# Nanobody mutations against a helix-hairpin-helix protein

The target is a helix-hairpin-helix DNA-binding motif class 1 domain-containing protein from Psychrosphaera haliotis.

Target sequence: MKSSVQNTKLDVNAATAEQLVSIKGIGPSKAAAIIKYRNEIGGFTSIEELVEVKGIGQKALANLKLFLKV

Starting nanobody, numbered sequentially along the chain: QVQLQESGGGLVQAGGSLRLSCAASGRTVLFYEMGWFRQAPGKEREFVAAISLYGFRTKYVDSVKGRFTISRDNSKNTVYLEMNSLKPEDTAVYYCGAINEYRPLYTSENDYDYWGQGTQVTVSS

Predicted structure:
Amino acid sequence: MKSSVQNTKLDVNAATAEQLVSIKGIGPSKAAAIIKYRNEIGGFTSIEELVEVKGIGQKALANLKLFLKV
Amino acid sequence: QVQLQESGGGLVQAGGSLRLSCAASGRTVLFYEMGWFRQAPGKEREFVAAISLYGFRTKYVDSVKGRFTISRDNSKNTVYLEMNSLKPEDTAVYYCGAINEYRPLYTSENDYDYWGQGTQVTVSS
Repeated sequence: MKSSVQNTKLDVNAATAEQLVSIKGIGPSKAAAIIKYRNEIGGFTSIEELVEVKGIGQKALANLKLFLKV
Repeated sequence: QVQLQESGGGLVQAGGSLRLSCAASGRTVLFYEMGWFRQAPGKEREFVAAISLYGFRTKYVDSVKGRFTISRDNSKNTVYLEMNSLKPEDTAVYYCGAINEYRPLYTSENDYDYWGQGTQVTVSS
């Protein structure tokens, strides 16, 4: 039942703000910062690049890698 | 009173290499973007290279791609420009610049908040 939709990581380069805020640890401010960076630089090249986004450090990155992909 | 200090310039023959350094002092917080520009006599200051805070993004002017490498050492608050396969047209005063707040990589001198005094690079044929 749901196995095909669960465990699929969200594509950070296509995600909406609503999808991003559904992730534990991402509020509206971080979601907006992620999208701003994505739009300004033309997309992420790796998930580790999220540390370049204002407000995202290594601890937050470790959590986000469980839910996001490039 | 932030200060940027370039070093490593000099005279080198065509085909040679130089490594420029730019050390930032006067603050403990890292700059989001650091970059290199150059100015030849009678010309406008030209973008050379830029690097993001953690180095995930770099940008180069087309004329130096494959020959120049920008890097940074955040423990020393220092940015570097490794210049290889130098040509006489690379002759210029090289300036280090920095941006205090987050922005995408910029190539315009008008977007940089701080500048060093410059270091001369002269490439003889």

All structures and binding effects here are computed predictions, not experimental measurements.

## Round 1: L53P/F56D

Binder L53 and F56, in CDR2, both make backbone hydrogen bonds to target E52, and F56 also lies against target E48, E49, V51 and E52. Computed binding goes down, and the starting nanobody remains the working design. The variant has no reliable placement. Proline lacks a backbone NH and aspartate brings negative charge to an acidic helix, so either could be responsible.

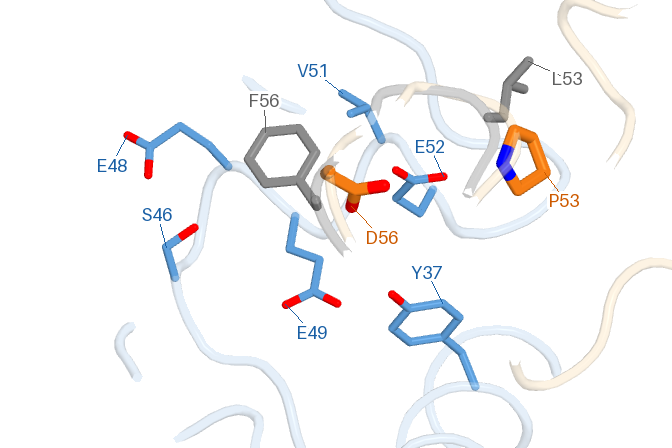
L53P/F56D laid onto the earlier pose near target E48, E49, V51 and E52, with old side chains gray, new ones orange and target residues blue. These views use one predicted model apiece and draw its polar contacts as dashes; the text goes by what most predictions agree on, which may be fewer bonds.

## Round 2: L53F/Y54F

Binder L53 and Y54 hydrogen-bond through their backbones to target E52, and Y54 rests against target V51 and E52. The pair ranks worse and is dropped. The model cannot settle on a binding mode, leaving it unclear whether added bulk or the missing hydroxyl matters.

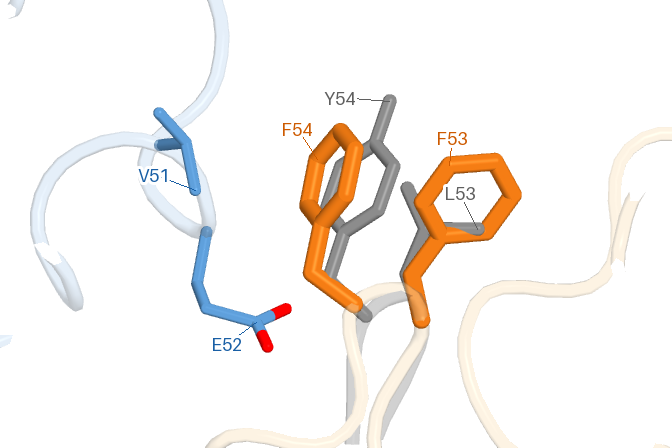
L53F/Y54F beside target V51 and E52.

## Round 3: L53K/Y54S

The same binder residues, which meet target V51 and E52, become polar. This is a predicted loss, so both stay as they were. No dependable complex emerges. Lysine might suit the acidic surroundings, but serine probably cannot cover V51 as a ring does.

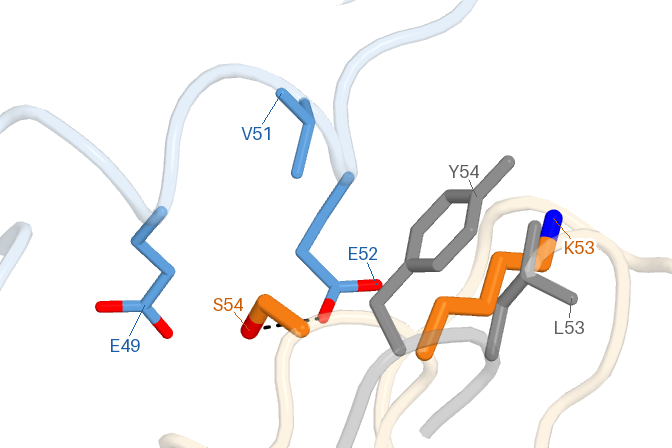
L53K/Y54S near target E49, V51 and E52.

## Round 4: S52T/P104D

Binder S52 hydrogen-bonds to target E52, while P104 in CDR3 touches target E40. The combination is expected to hurt and is set aside. Its placement is uncertain. Aspartate could repel E40 and loosen the loop, though its effect is not separated from threonine's.

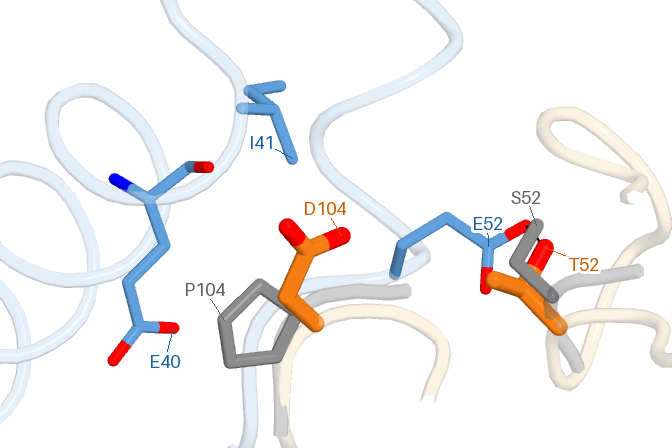
S52T/P104D with target E40, I41 and E52.

## Round 5: F56N/Y102K

Two binder rings are replaced: F56, lying along the target's acidic helix, and Y102 in CDR3, touching target Y37. The variant ranks worse and is not kept. With no trustworthy pose to inspect, lost aromatic surface is only a possible cause.

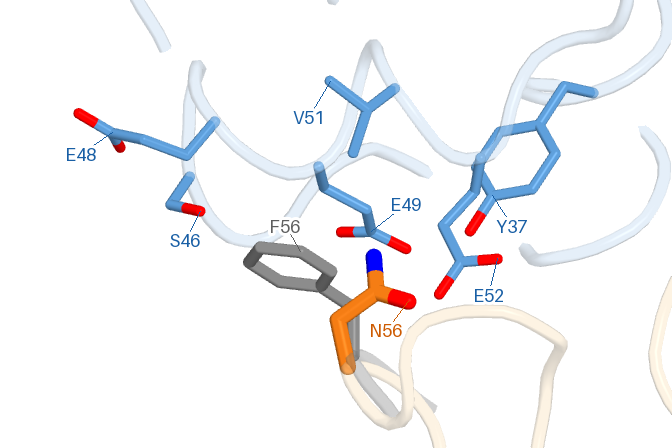
F56N laid onto the earlier pose near target E48, E49, V51 and E52.

## Round 6: Y54P/Y102D

Binder Y54 contacts target V51 and E52, and binder Y102 contacts target Y37. Computed binding falls, leaving the working design unchanged. The model finds no convincing arrangement. Proline may disrupt the CDR2 backbone's bonding to E52, and aspartate adds charge near an already acidic surface.

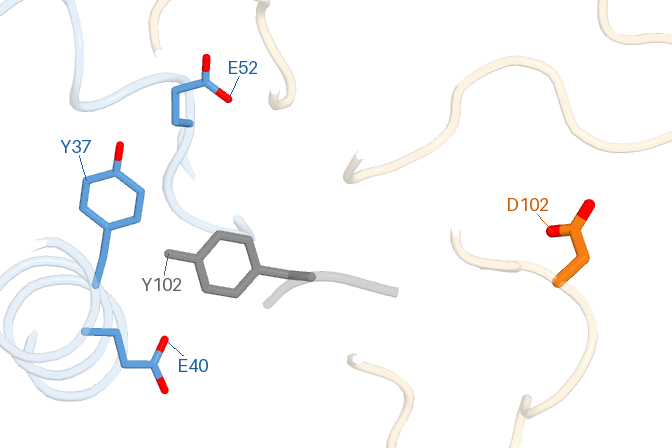
Y102D laid onto the earlier pose near target Y37, E40 and E52.

## Round 7: Y54F/R57K

Binder Y54 sits against target V51 and E52. Binder R57 touches target I41, forms a salt bridge with E49 and hydrogen-bonds to the backbone of G43. These conservative mutations give a predicted loss and are discarded. The pose is unresolved. Lysine keeps the charge but may not bridge partners as arginine does; Y54F, shared with round 2, could also contribute.

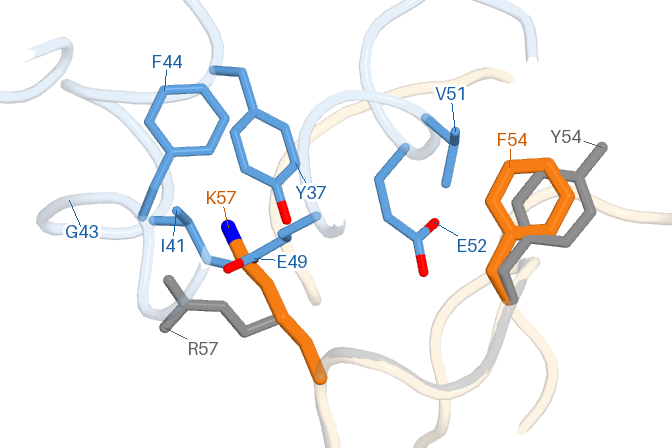
Y54F/R57K laid onto the earlier pose near target I41, G43, E49, V51 and E52.

## Round 8: R103V/Y106R

Neither R103 nor Y106, in the binder's CDR3, has a lasting contact with the target. Computed binding goes up, and the variant becomes the working design. R106 forms a salt bridge with target E40, while V103 has no stable partner. The new charge pair is a plausible reason, although neither mutation is tested alone.

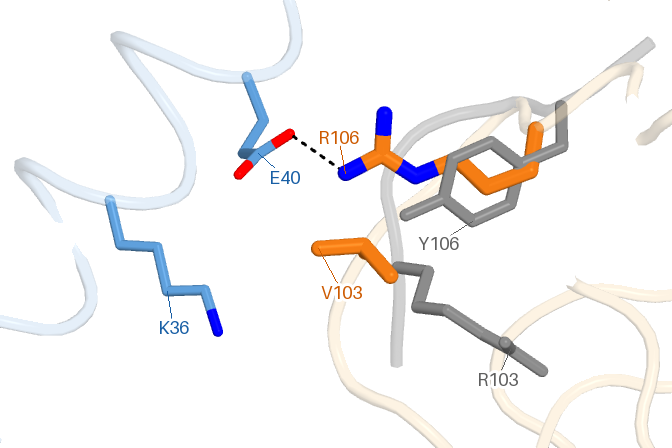
R103V/Y106R near target K36 and E40.

## Round 9: E33Y/Y102G

Binder E33, in CDR1, makes no persistent contact. Binder Y102 now touches target Y37, V53 and K54 and hydrogen-bonds to the K54 backbone. The pair is expected to help and is carried forward. Y33 hydrogen-bonds to the backbone of target E52, G102 has no steady partner, and binder F56 loses touch with target V51. Removing an acid near E52 may outweigh these losses, or glycine may let CDR3 settle differently.

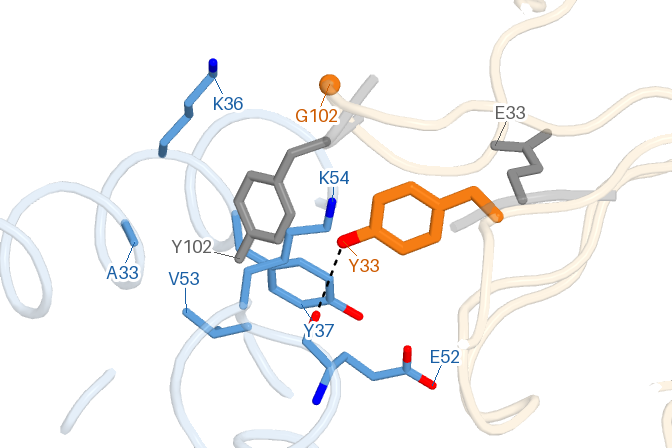
E33Y/Y102G near target Y37, E52, V53 and K54.

## Round 10: S52H/L53H

Binder S52 and L53 both hydrogen-bond to target E52, and L53 now also leans against it. The result is a large predicted loss, and the working design stands. The variant cannot be placed with confidence. Histidine rings may crowd the loop around this glutamate.

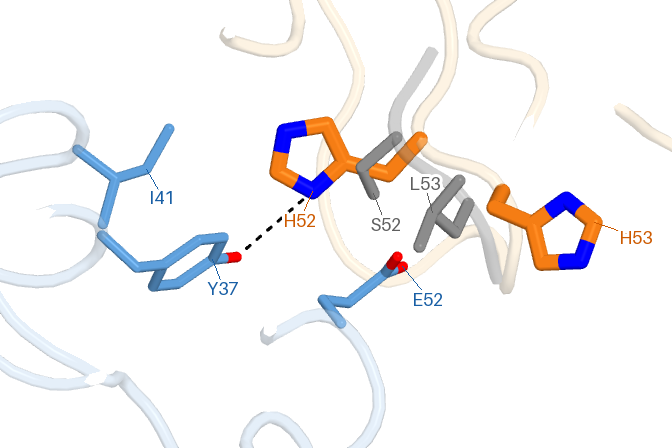
S52H/L53H near target Y37, I41 and E52.

## Round 11: Y33G/L105K

Binder Y33 bonds to the backbone of target E52, and L105 in CDR3 touches target I41. Computed binding is about level, and the pair is not adopted. G33 loses the bond and K105 lies against target E40. Binder Y32 gains contact with target K54, binder E101 forms a salt bridge with it, and binder V103 reaches target Y37. These contacts may offset what is lost.

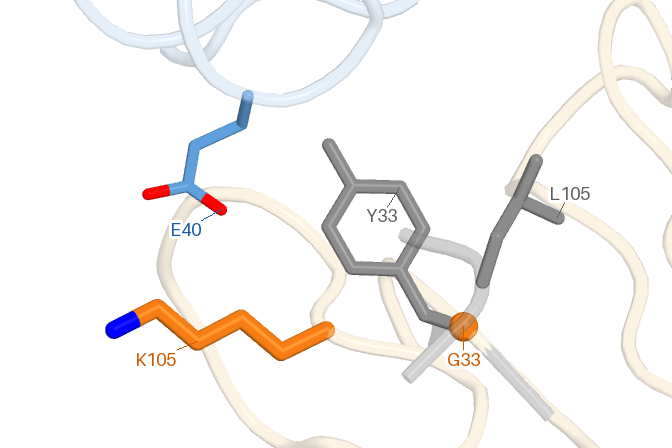
Y33G/L105K near target E40, with the old binder laid onto the new pose.

## Round 12: S52T/L53A

Binder S52 and L53 both engage target E52 through hydrogen bonds, with L53 also resting on it. This variant ranks better and takes over as the working design. T52 keeps its bond and adds close contact with E52, A53 keeps the backbone bond, and binder P104 regains target E40. A small residue at 53 may let the loop sit more snugly. S52T also appeared in round 4, which points toward P104D in that loss, though the surrounding sequence differs.

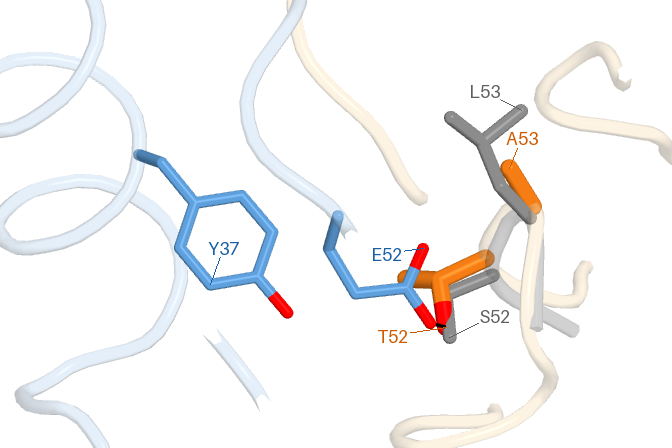
S52T/L53A beside target Y37 and E52.

## Round 13: E101S/N110E

In the working design's CDR3, E101 forms a salt bridge with target K54, and N110 has no regular partner. The ranking is essentially unchanged, so neither mutation is kept. Neither new residue holds a target contact. The bridge seems dispensable, perhaps because water competes for exposed charges.

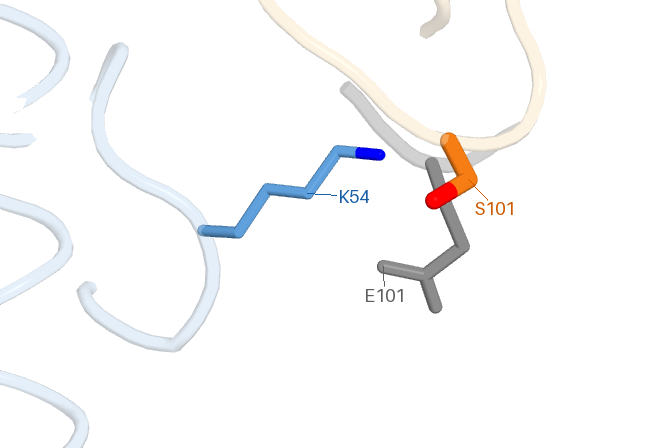
E101S beside target K54.

## Round 14: Y33W/G55R

Binder Y33 bonds to the backbone of target E52, and binder G55 uses its own backbone to bond to that residue. Computed binding drops sharply, and the pair is dropped. No credible pose results. Arginine complements the target's charge but may not fit where glycine does, and tryptophan adds bulk of its own.

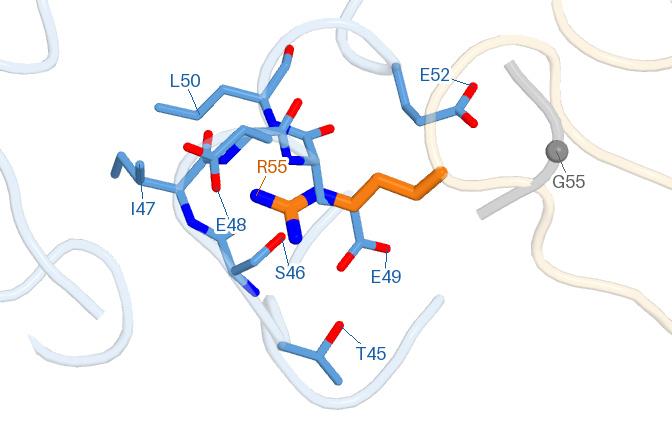
G55R laid onto the earlier pose near target E48, E49 and E52.

## Round 15: Y33E/A53L

Binder Y33 and A53, both hydrogen-bonded to target E52, revert to their starting identities. The variant ranks far worse, so tyrosine and alanine stay. L53 retains the backbone bond, but E33 has no steady contact, and binder N100 loses its backbone hydrogen bond to target K54. Since glycine at 33 was tolerated in round 11, the restored negative charge or the bulkier leucine may matter more than tyrosine's missing bond.

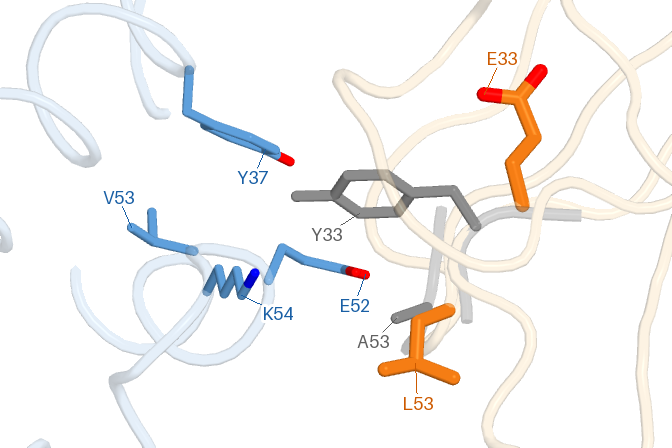
Y33E/A53L near target Y37, E52, V53 and K54.

## Round 16: G55I/F56Y

Binder G55 and F56 make backbone hydrogen bonds to target E52, and F56 lies along target E48, E49 and E52. The pair is expected to hurt substantially and is not retained. Its binding mode is undetermined. As in round 14, a side chain at 55 may distort the turn, although tyrosine's hydroxyl cannot be excluded.

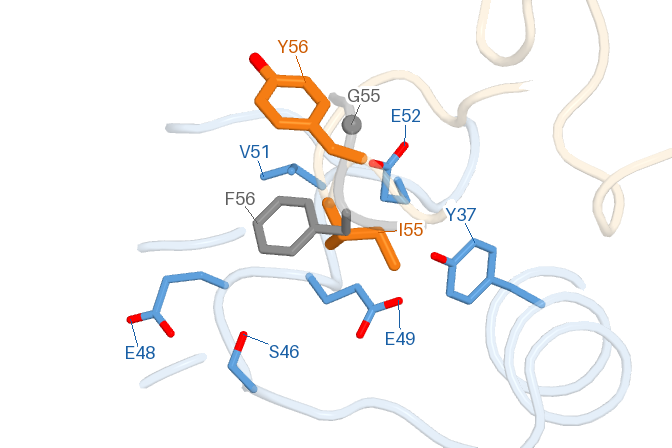
G55I/F56Y laid onto the earlier pose near target E48, E49, V51 and E52.

## The resulting design and what the target favors

The best design comes from round 12 and carries E33Y/S52T/L53A/Y102G/R103V/Y106R. It ranks far better than the start, with a moderately confident predicted interface.

Final sequence: QVQLQESGGGLVQAGGSLRLSCAASGRTVLFYYMGWFRQAPGKEREFVAAITAYGFRTKYVDSVKGRFTISRDNSKNTVYLEMNSLKPEDTAVYYCGAINEGVPLRTSENDYDYWGQGTQVTVSS

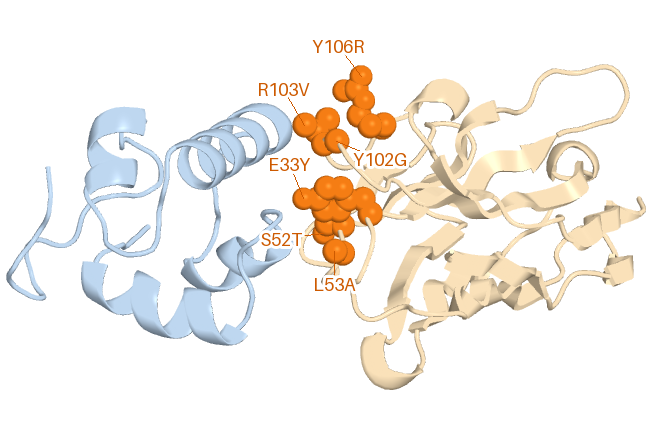
The final complex, with the target pale blue, the binder pale orange and side chains that differ from the start as orange spheres.

The predictions favor a compact CDR2 gathered around target E52, with hydrogen bonds from binder T52 and the backbone of residues 53 to 56. They favor small residues at 52 and 53, glycine at 55, and the rings of Y54 and F56 against the target's acidic helix. Binder R57 pairs with target E49 and bonds to the backbone of I41 and G43. An uncharged residue suits binder position 33, where tyrosine reaches the backbone of target E52.

In CDR3, the models favor nonpolar V103, P104 and L105 against the target helix bearing K36, Y37, E40 and I41, with binder R106 paired to E40. Binder N100 and E101 reach target K54, although the salt bridge appears optional, as does a ring at binder 102.

Mutations were all tested in pairs, so individual preferences remain inferences. Overall, the predictions argue against acids at binder 33, 56 or 104, proline at 53 or 54, and added bulk at 52, 53 or 55 beyond what the final design carries.